Mutating a nanobody against Cryptococcus dynein light chain

Target, dynein light chain from Cryptococcus: MDLQGRSPSPEQQGVKFPRFGPDGQPLKAVIKNVDMSEEMQQKAVETVFESFDRYDQEKDMAMYVKKQFDRLYGTTWHCVVGKNFGSFVTHESKNFIYFYLGRVAILLWKTT

Starting nanobody (VHH): EVQLVESGGGLVQAGGSLRLSCAASGSTLSNHIVRWYRQAPGKQRELVASILRFGFLAYVDSVKGRFTISRDNAENTLYLQMNSLKPEDTAVYYCWDSGGGSFDYGYWGQGTQVTVSS

Predicted starting complex, target first:
Amino acid sequence: MDLQGRSPSPEQQGVKFPRFGPDGQPLKAVIKNVDMSEEMQQKAVETVFESFDRYDQEKDMAMYVKKQFDRLYGTTWHCVVGKNFGSFVTHESKNFIYFYLGRVAILLWKTT
Amino acid sequence: EVQLVESGGGLVQAGGSLRLSCAASGSTLSNHIVRWYRQAPGKQRELVASILRFGFLAYVDSVKGRFTISRDNAENTLYLQMNSLKPEDTAVYYCWDSGGGSFDYGYWGQGTQVTVSS
Repeated sequence: MDLQGRSPSPEQQGVKFPRFGPDGQPLKAVIKNVDMSEEMQQKAVETVFESFDRYDQEKDMAMYVKKQFDRLYGTTWHCVVGKNFGSFVTHESKNFIYFYLGRVAILLWKTT
Repeated sequence: EVQLVESGGGLVQAGGSLRLSCAASGSTLSNHIVRWYRQAPGKQRELVASILRFGFLAYVDSVKGRFTISRDNAENTLYLQMNSLKPEDTAVYYCWDSGGGSFDYGYWGQGTQVTVSS
């Protein structure tokens, strides 16, 4: 077991883990606007939670989510993670979601 | 230099409770991703619980409702309250701190043994 300095990160586990808000209550995604299949919506929420478990800066979370969606669904995806922002974007049909996890807003959309 | 020191492990009968502590020095745990892992003999180390970014909590299904992860920022200490312990919870428990970086790198404690007898 490494006790000092940088250590290998724990293995990323492929098993879903139940997630909760800071108060210990079940966490629900609040969809504000969507044009996306239910399967993709579920994947978006899961991918955002993975980013919250891996990074502590919003820009890195957004980069992770965008890259995962590019891999899964083809380029080009864009992502914003943050609080208190306005947005207006043009997106490909069936490839747009805007939702909240707690007070954190996530905008995820595809263009050509 | 980052050091994570776990304590609070021991021998307990099934149905009992233990509270694990992880005192950190050289790293301020607030706003970091922090986790408890465990490793039973002959098995791979597995995630038990996490405090994610923004304070969200995650638990493996087998401990949900029995274990509670928490963090005291003033004491710079991570906790795992373990209730309704089962023999299957027997393992070495490890504290992990992201250090404010990517998930590929972080800091480990030395571990504390938890043994649950039937």

The site combined the target's N-terminal loop, roughly G5 to P22, with a largely helical patch from F52 to M61. The nanobody's CDR3 ran along the early part of the loop, CDR1 faced target D53 to Y55, and CDR2 covered target F20, F52 and their neighbors. Numbering is sequential along each chain, with no antibody scheme applied.

All structures and binding effects here were computed from modelled interfaces, and none was measured. Each step added mutations to the baseline, the best design up to that point.

1. R35V with G55F gave a large predicted loss. Nanobody R35 in CDR1 had hydrogen-bonded to the backbone of target D53, while G55 in CDR2 only grazed target G21 and P22. The mutant could not be placed reliably, so neither mutation could be singled out.

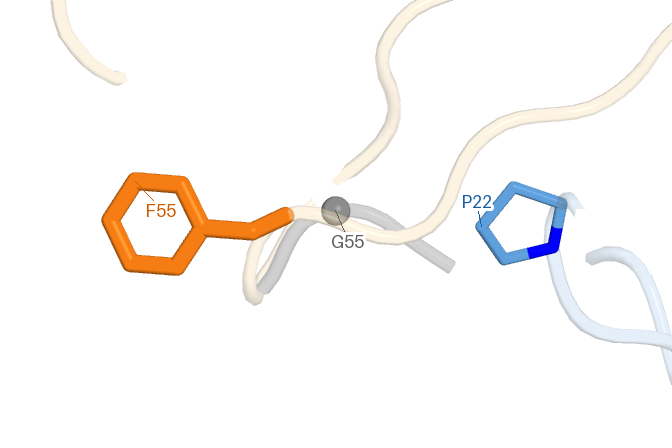
G55F near target P22, with the old side chain gray, the new one orange and target residues blue. These views use one predicted model apiece and draw its polar contacts as dashes; the text counts only contacts that most of the models share.

2. R35Y with G100N also came out far behind in the prediction, again without a dependable model of the complex. G100 in CDR3 had hardly reached target D56. Replacing R35 was common to both steps, suggesting that its long, charged side chain mattered.

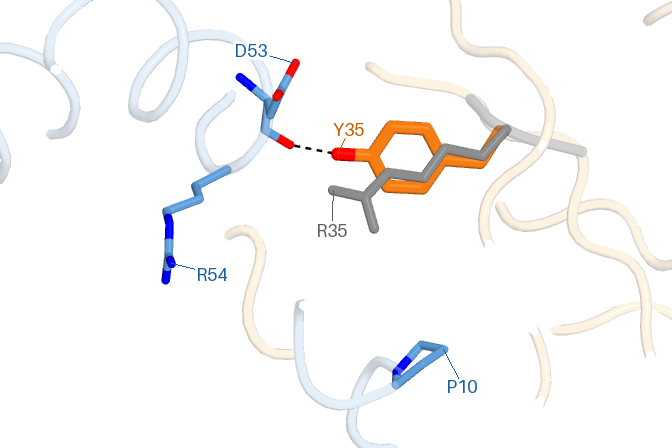
R35Y with target P10, D53 and R54.

3. F54L with Y105L sharply decreased predicted affinity. The ring of nanobody F54 had nestled among target F52, E58, M61 and V104, and Y105 had rested against target R6. Losing two aromatic surfaces was a plausible cause, but the binding mode was too uncertain to tell.

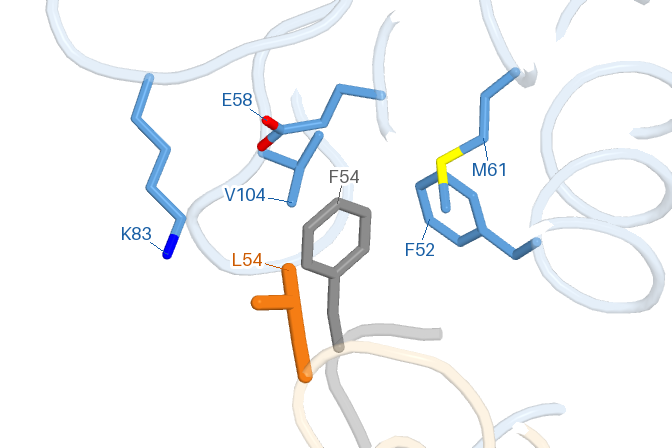
F54L among target F52, E58, M61, K83 and V104.

4. R53A with F54Y increased predicted affinity. Nanobody R53 had reached toward target D56 and M61; A53 instead sat against target F52 and formed a backbone-to-backbone hydrogen bond with it. Y54 kept the old ring contacts, added target K83 and hydrogen-bonded to target E58, as suits a pocket with a polar rim. Nanobody S50 also gained a bond to target D53. Both mutations entered the baseline, sharing the credit.

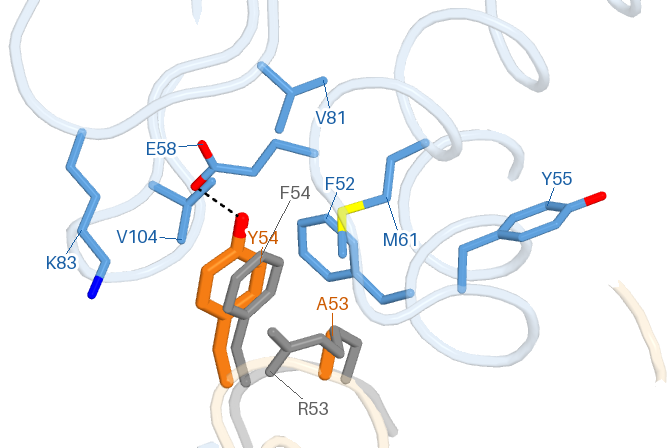
R53A and F54Y with target F52, E58, M61, K83 and V104.

5. F56Y with S102H was predicted to be damaging. Nanobody F56 had occupied a greasy patch of target P22, L27, F52 and L101. Tyrosine kept the first three contacts but met L101 through a backbone hydrogen bond, perhaps a poor trade in nonpolar surroundings. H102 lost serine's faint contact with target Y55.

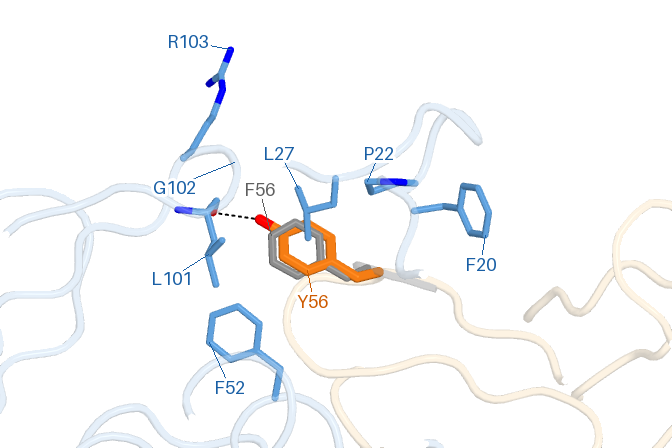
F56Y beside target P22, L27, F52 and L101.

6. R35G with G106N was predicted to destabilize the complex. In this baseline, R35 made both a backbone hydrogen bond and a salt bridge to target D53. Glycine made neither, and the bonds from nanobody S50 and A53 disappeared too. N106 bonded to the backbone of target G5 and S7, evidently without making up the difference.

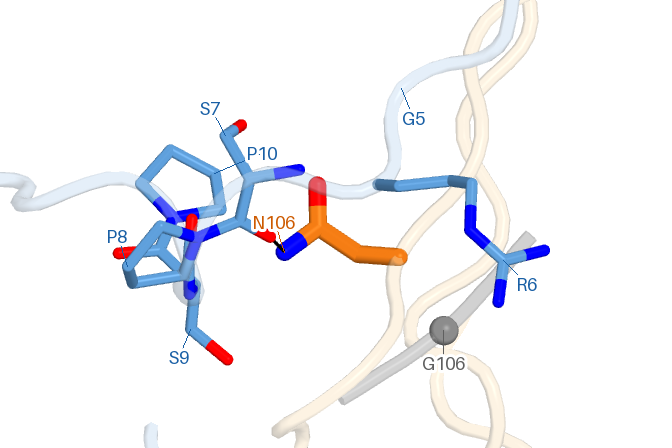
G106N along target G5 to P10.

7. I33Y with F103W came out behind in the prediction. Nanobody Y33 added hydrogen bonds to the backbone of target Y55 and D56, and W103 engaged target S9 and R54. However, position 33 lost contact with target D53, as did nanobody S50. The contacts alone did not clearly explain the loss.

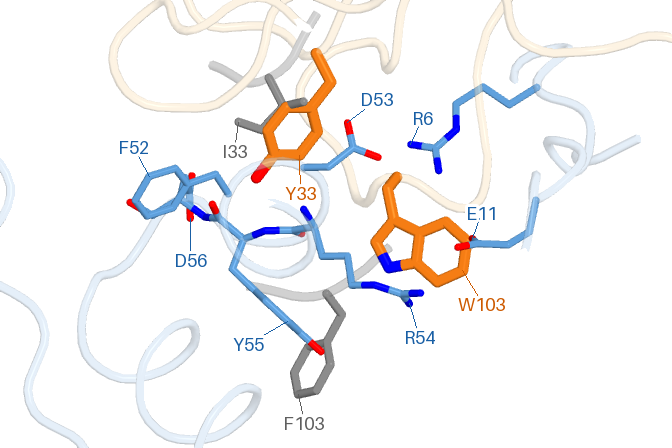
I33Y and F103W around target F52 to D56.

8. G100P with G106N left predicted affinity about unchanged, and the baseline stayed. P100 gave up a marginal contact with target D56, while N106 bonded to the backbone of target S7. Since G106N appeared tolerable here, R35G became the likelier cause of the loss in step 6.

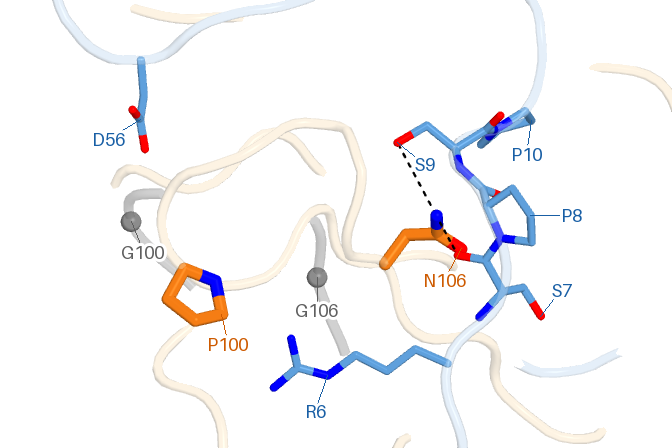
G100P and G106N with target R6 to P10 and D56.

9. Y59V with Y105D was predicted to be tolerated, with no gain to carry forward. Nanobody V59 exchanged the ring contact with target F20 for a backbone bond to target P18, and D105 lost contact with target R6. New contacts from framework Y37 and L47 to the target's loop may have compensated.

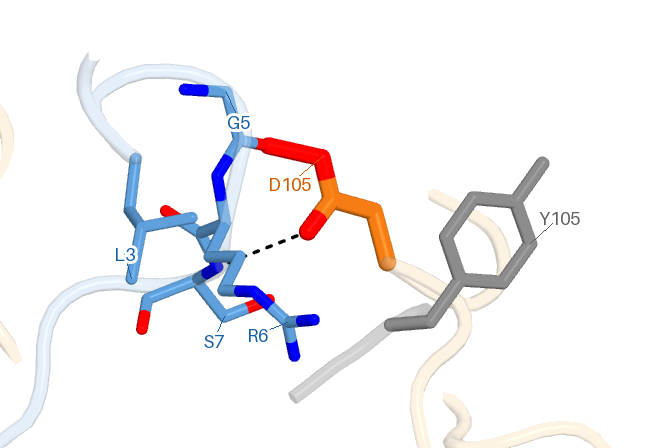
Y105D near target L3, G5, R6 and S7.

10. A53V with L57Q produced a predicted loss. Nanobody V53 touched target D56 and M61, much as arginine had, and lacked alanine's backbone bond to target F52. Q57 kept the backbone bond to target F20 and added one to R19. A small side chain at 53 may have let CDR2 approach more closely, though this pair did not isolate that effect.

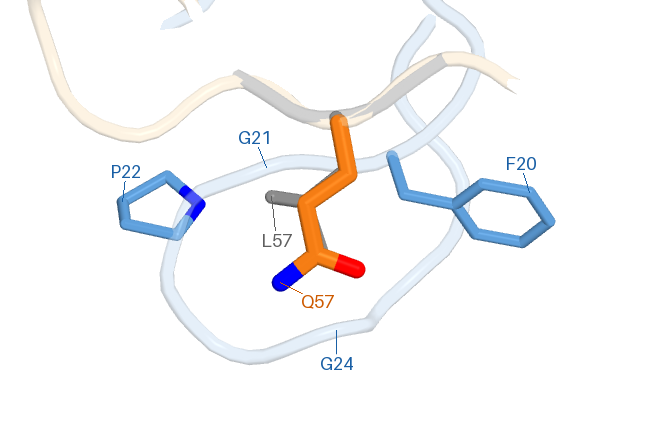
L57Q beside target F20, G21, P22 and G24.

11. R35A with Y105E was predicted to be severely damaging. Neither new residue held a steady contact, the nanobody shifted on the target, and its S50 and A53 bonds were lost. Because an acidic residue at 105 had been tolerated in step 9, losing arginine's grip on target D53 was the more likely cause.

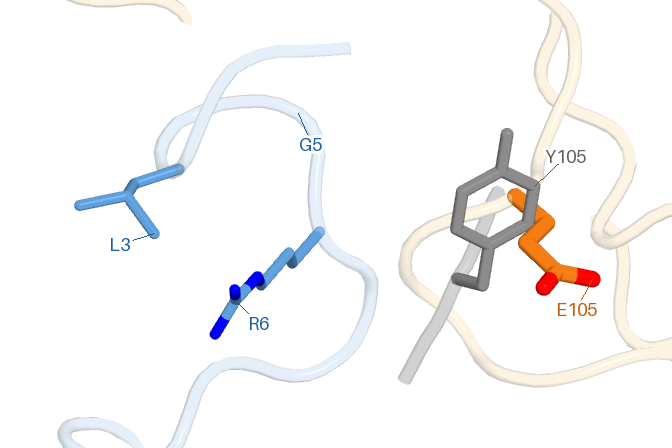
Y105E near target L3, G5 and R6.

12. R35N with G101N brought a steep decrease in predicted affinity. N101 in CDR3 found a hydrogen bond to target Q57, but N35, shorter than arginine and uncharged, did not engage target D53. The S50 and A53 bonds vanished again, suggesting that R35 helped hold CDR2 in place.

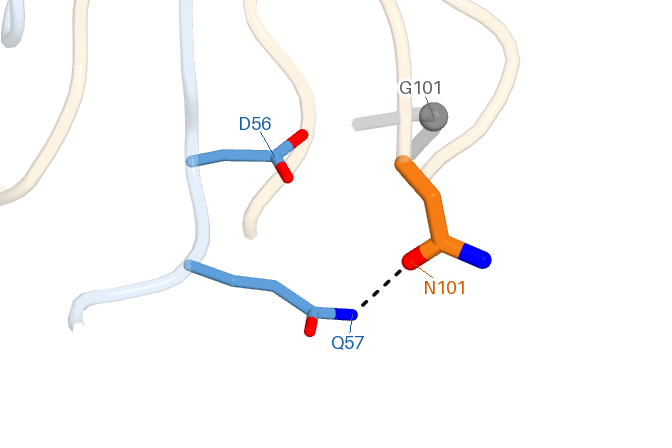
G101N with target D56 and Q57.

13. N31R with L57P fell behind in the prediction. Nanobody R31, like the asparagine, only brushed target D56. P57 retained a backbone bond to target F20, but R35 and S50 lost hydrogen bonds to target D53, and F56 left target P22. Proline's rigid backbone may have disturbed the surrounding fit.

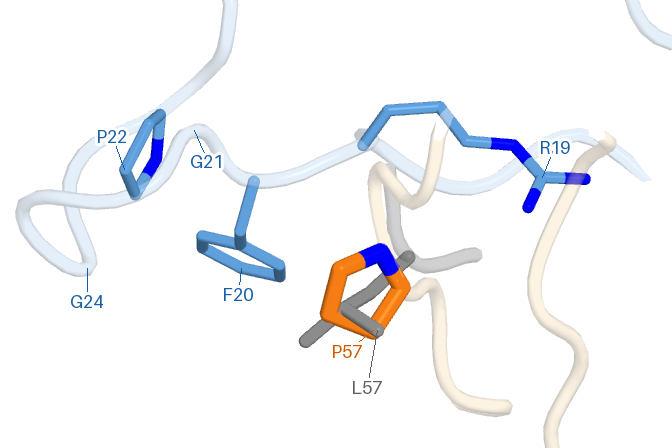
L57P alongside target R19 to P22 and G24.

14. F56V with F103M was predicted to destabilize the complex greatly. Nanobody V56 kept target L27 and F52 and picked up R19, but no longer reached P22 or L101. The S50 and A53 bonds also went. M103 engaged target S9 and R54, so an underfilled patch at 56 seemed the better explanation.

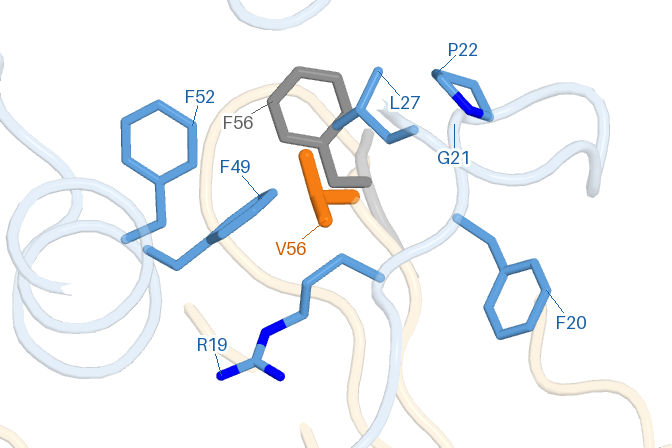
F56V among target R19, P22, L27 and F52.

15. I33L with Y107F yielded a predicted gain. L33 stayed against target R54 and Y55 while giving up D53. Nanobody Y107 had made no lasting contact in the baseline, whereas F107 lay along target Q4, G5 and R6, and nanobody W96 gained a hydrogen bond to target S9. A closer fit of CDR3 to the loop may have helped, and both mutations were kept.

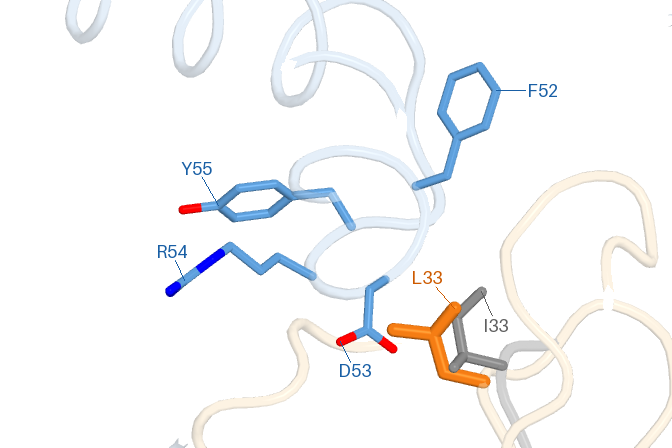
I33L against target F52, D53, R54 and Y55.

16. Y54L with S102Y decreased predicted affinity by a wide margin. Leucine still touched target F52, M61 and V104 but lost K83 and E58, including the hydrogen bond. Y102 simply retained serine's contact with target Y55. Together with step 3, this suggested that hydrophobicity alone was insufficient at nanobody position 54.

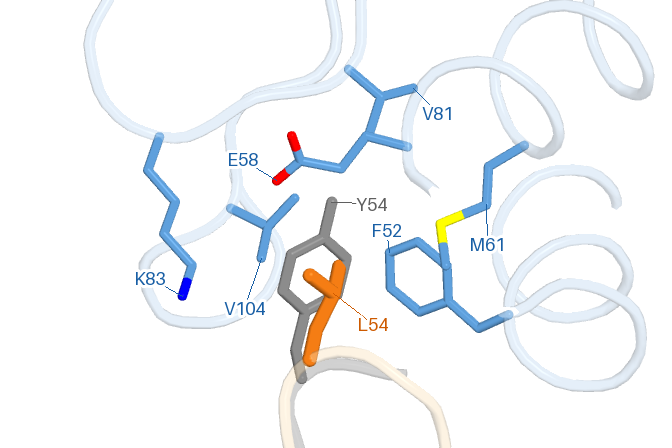
Y54L among target F52, E58, M61, K83 and V104.

17. L52I with F103H was predicted to be advantageous. Nanobody I52 kept leucine's contacts with target F52 and D53. H103 preserved the backbone bonds to target S9 and R54 and added a further hydrogen bond to R54, plausibly favoring a polar ring here. The gain came despite losing histidine's predecessor's contact with target Q12, R35's salt bridge and F56's contacts with target G21 and L101. This pair joined the baseline.

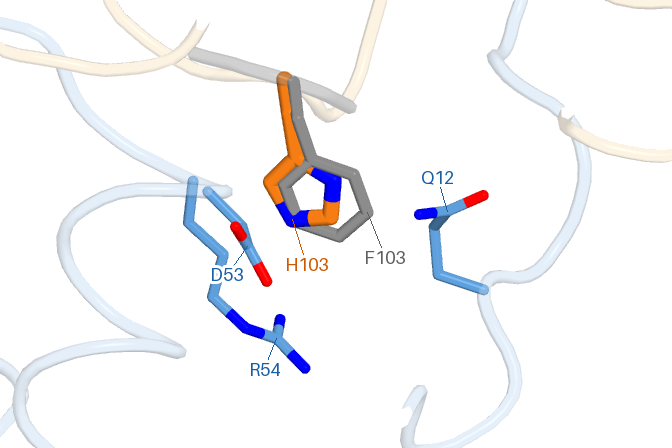
F103H with target Q12, D53 and R54.

18. Y54G with D104Y led to a large predicted loss. Glycine abandoned all of tyrosine's contacts in the target's F52, E58 and M61 pocket, and nanobody F56 slipped off target P22. Y104 kept the backbone bond to target S9, making the emptied pocket the probable cause.

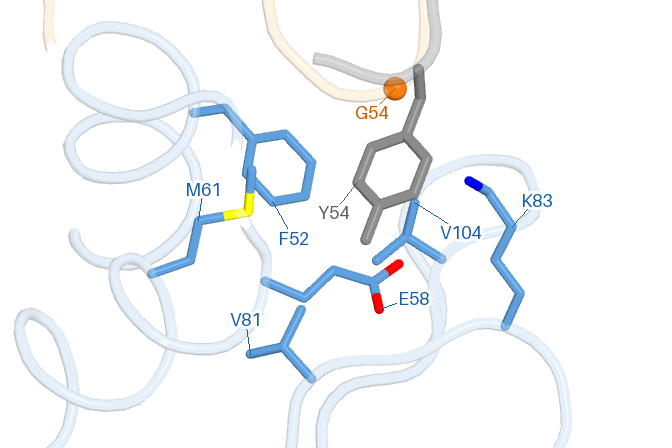
Y54G with target F52, E58, M61, K83 and V104.

The best design was the one from step 17, carrying I33L, L52I, R53A, F54Y, F103H and Y107F. It came out far ahead of the starting nanobody in the prediction, with a confidently modelled interface.

Final nanobody: EVQLVESGGGLVQAGGSLRLSCAASGSTLSNHLVRWYRQAPGKQRELVASIIAYGFLAYVDSVKGRFTISRDNAENTLYLQMNSLKPEDTAVYYCWDSGGGSHDYGFWGQGTQVTVSS

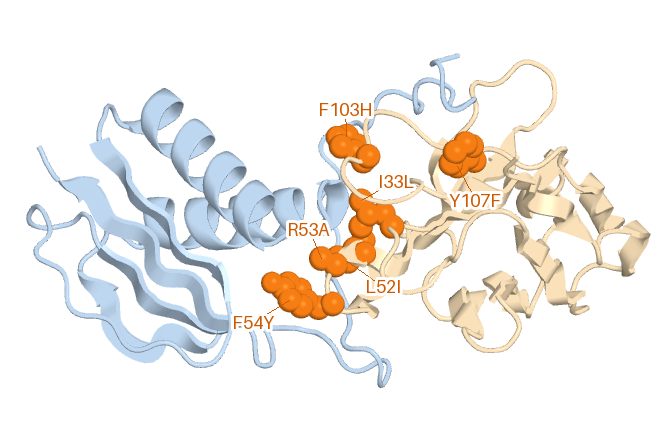
The final complex, with the target pale blue, the nanobody pale orange and side chains that differ from the start as orange spheres.

Since mutations came in pairs, individual preferences remained inferences. The predictions favored arginine at nanobody position 35, bonded to the backbone of target D53, and every design that replaced it fell behind. In CDR2 they favored tyrosine at 54, filling the pocket by target F52 and M61 while bonding to E58, and phenylalanine at 56 against target P22, L27 and F52. Alanine at 53 and aliphatic side chains at 33 and 52 completed that patch.

In CDR3, the predictions favored histidine at 103 beside target R54, phenylalanine at 107 against target R6, and backbone bonds to target S7 and S9. Positions 59, 100, 105 and 106 appeared more forgiving. They argued against replacing R35, shrinking the rings at 54 or 56, and, less firmly, changing L57 or putting tyrosine at 33 or 56. Extra hydrogen bonds did not reliably help when the contacts around target F52 and D53 were disturbed.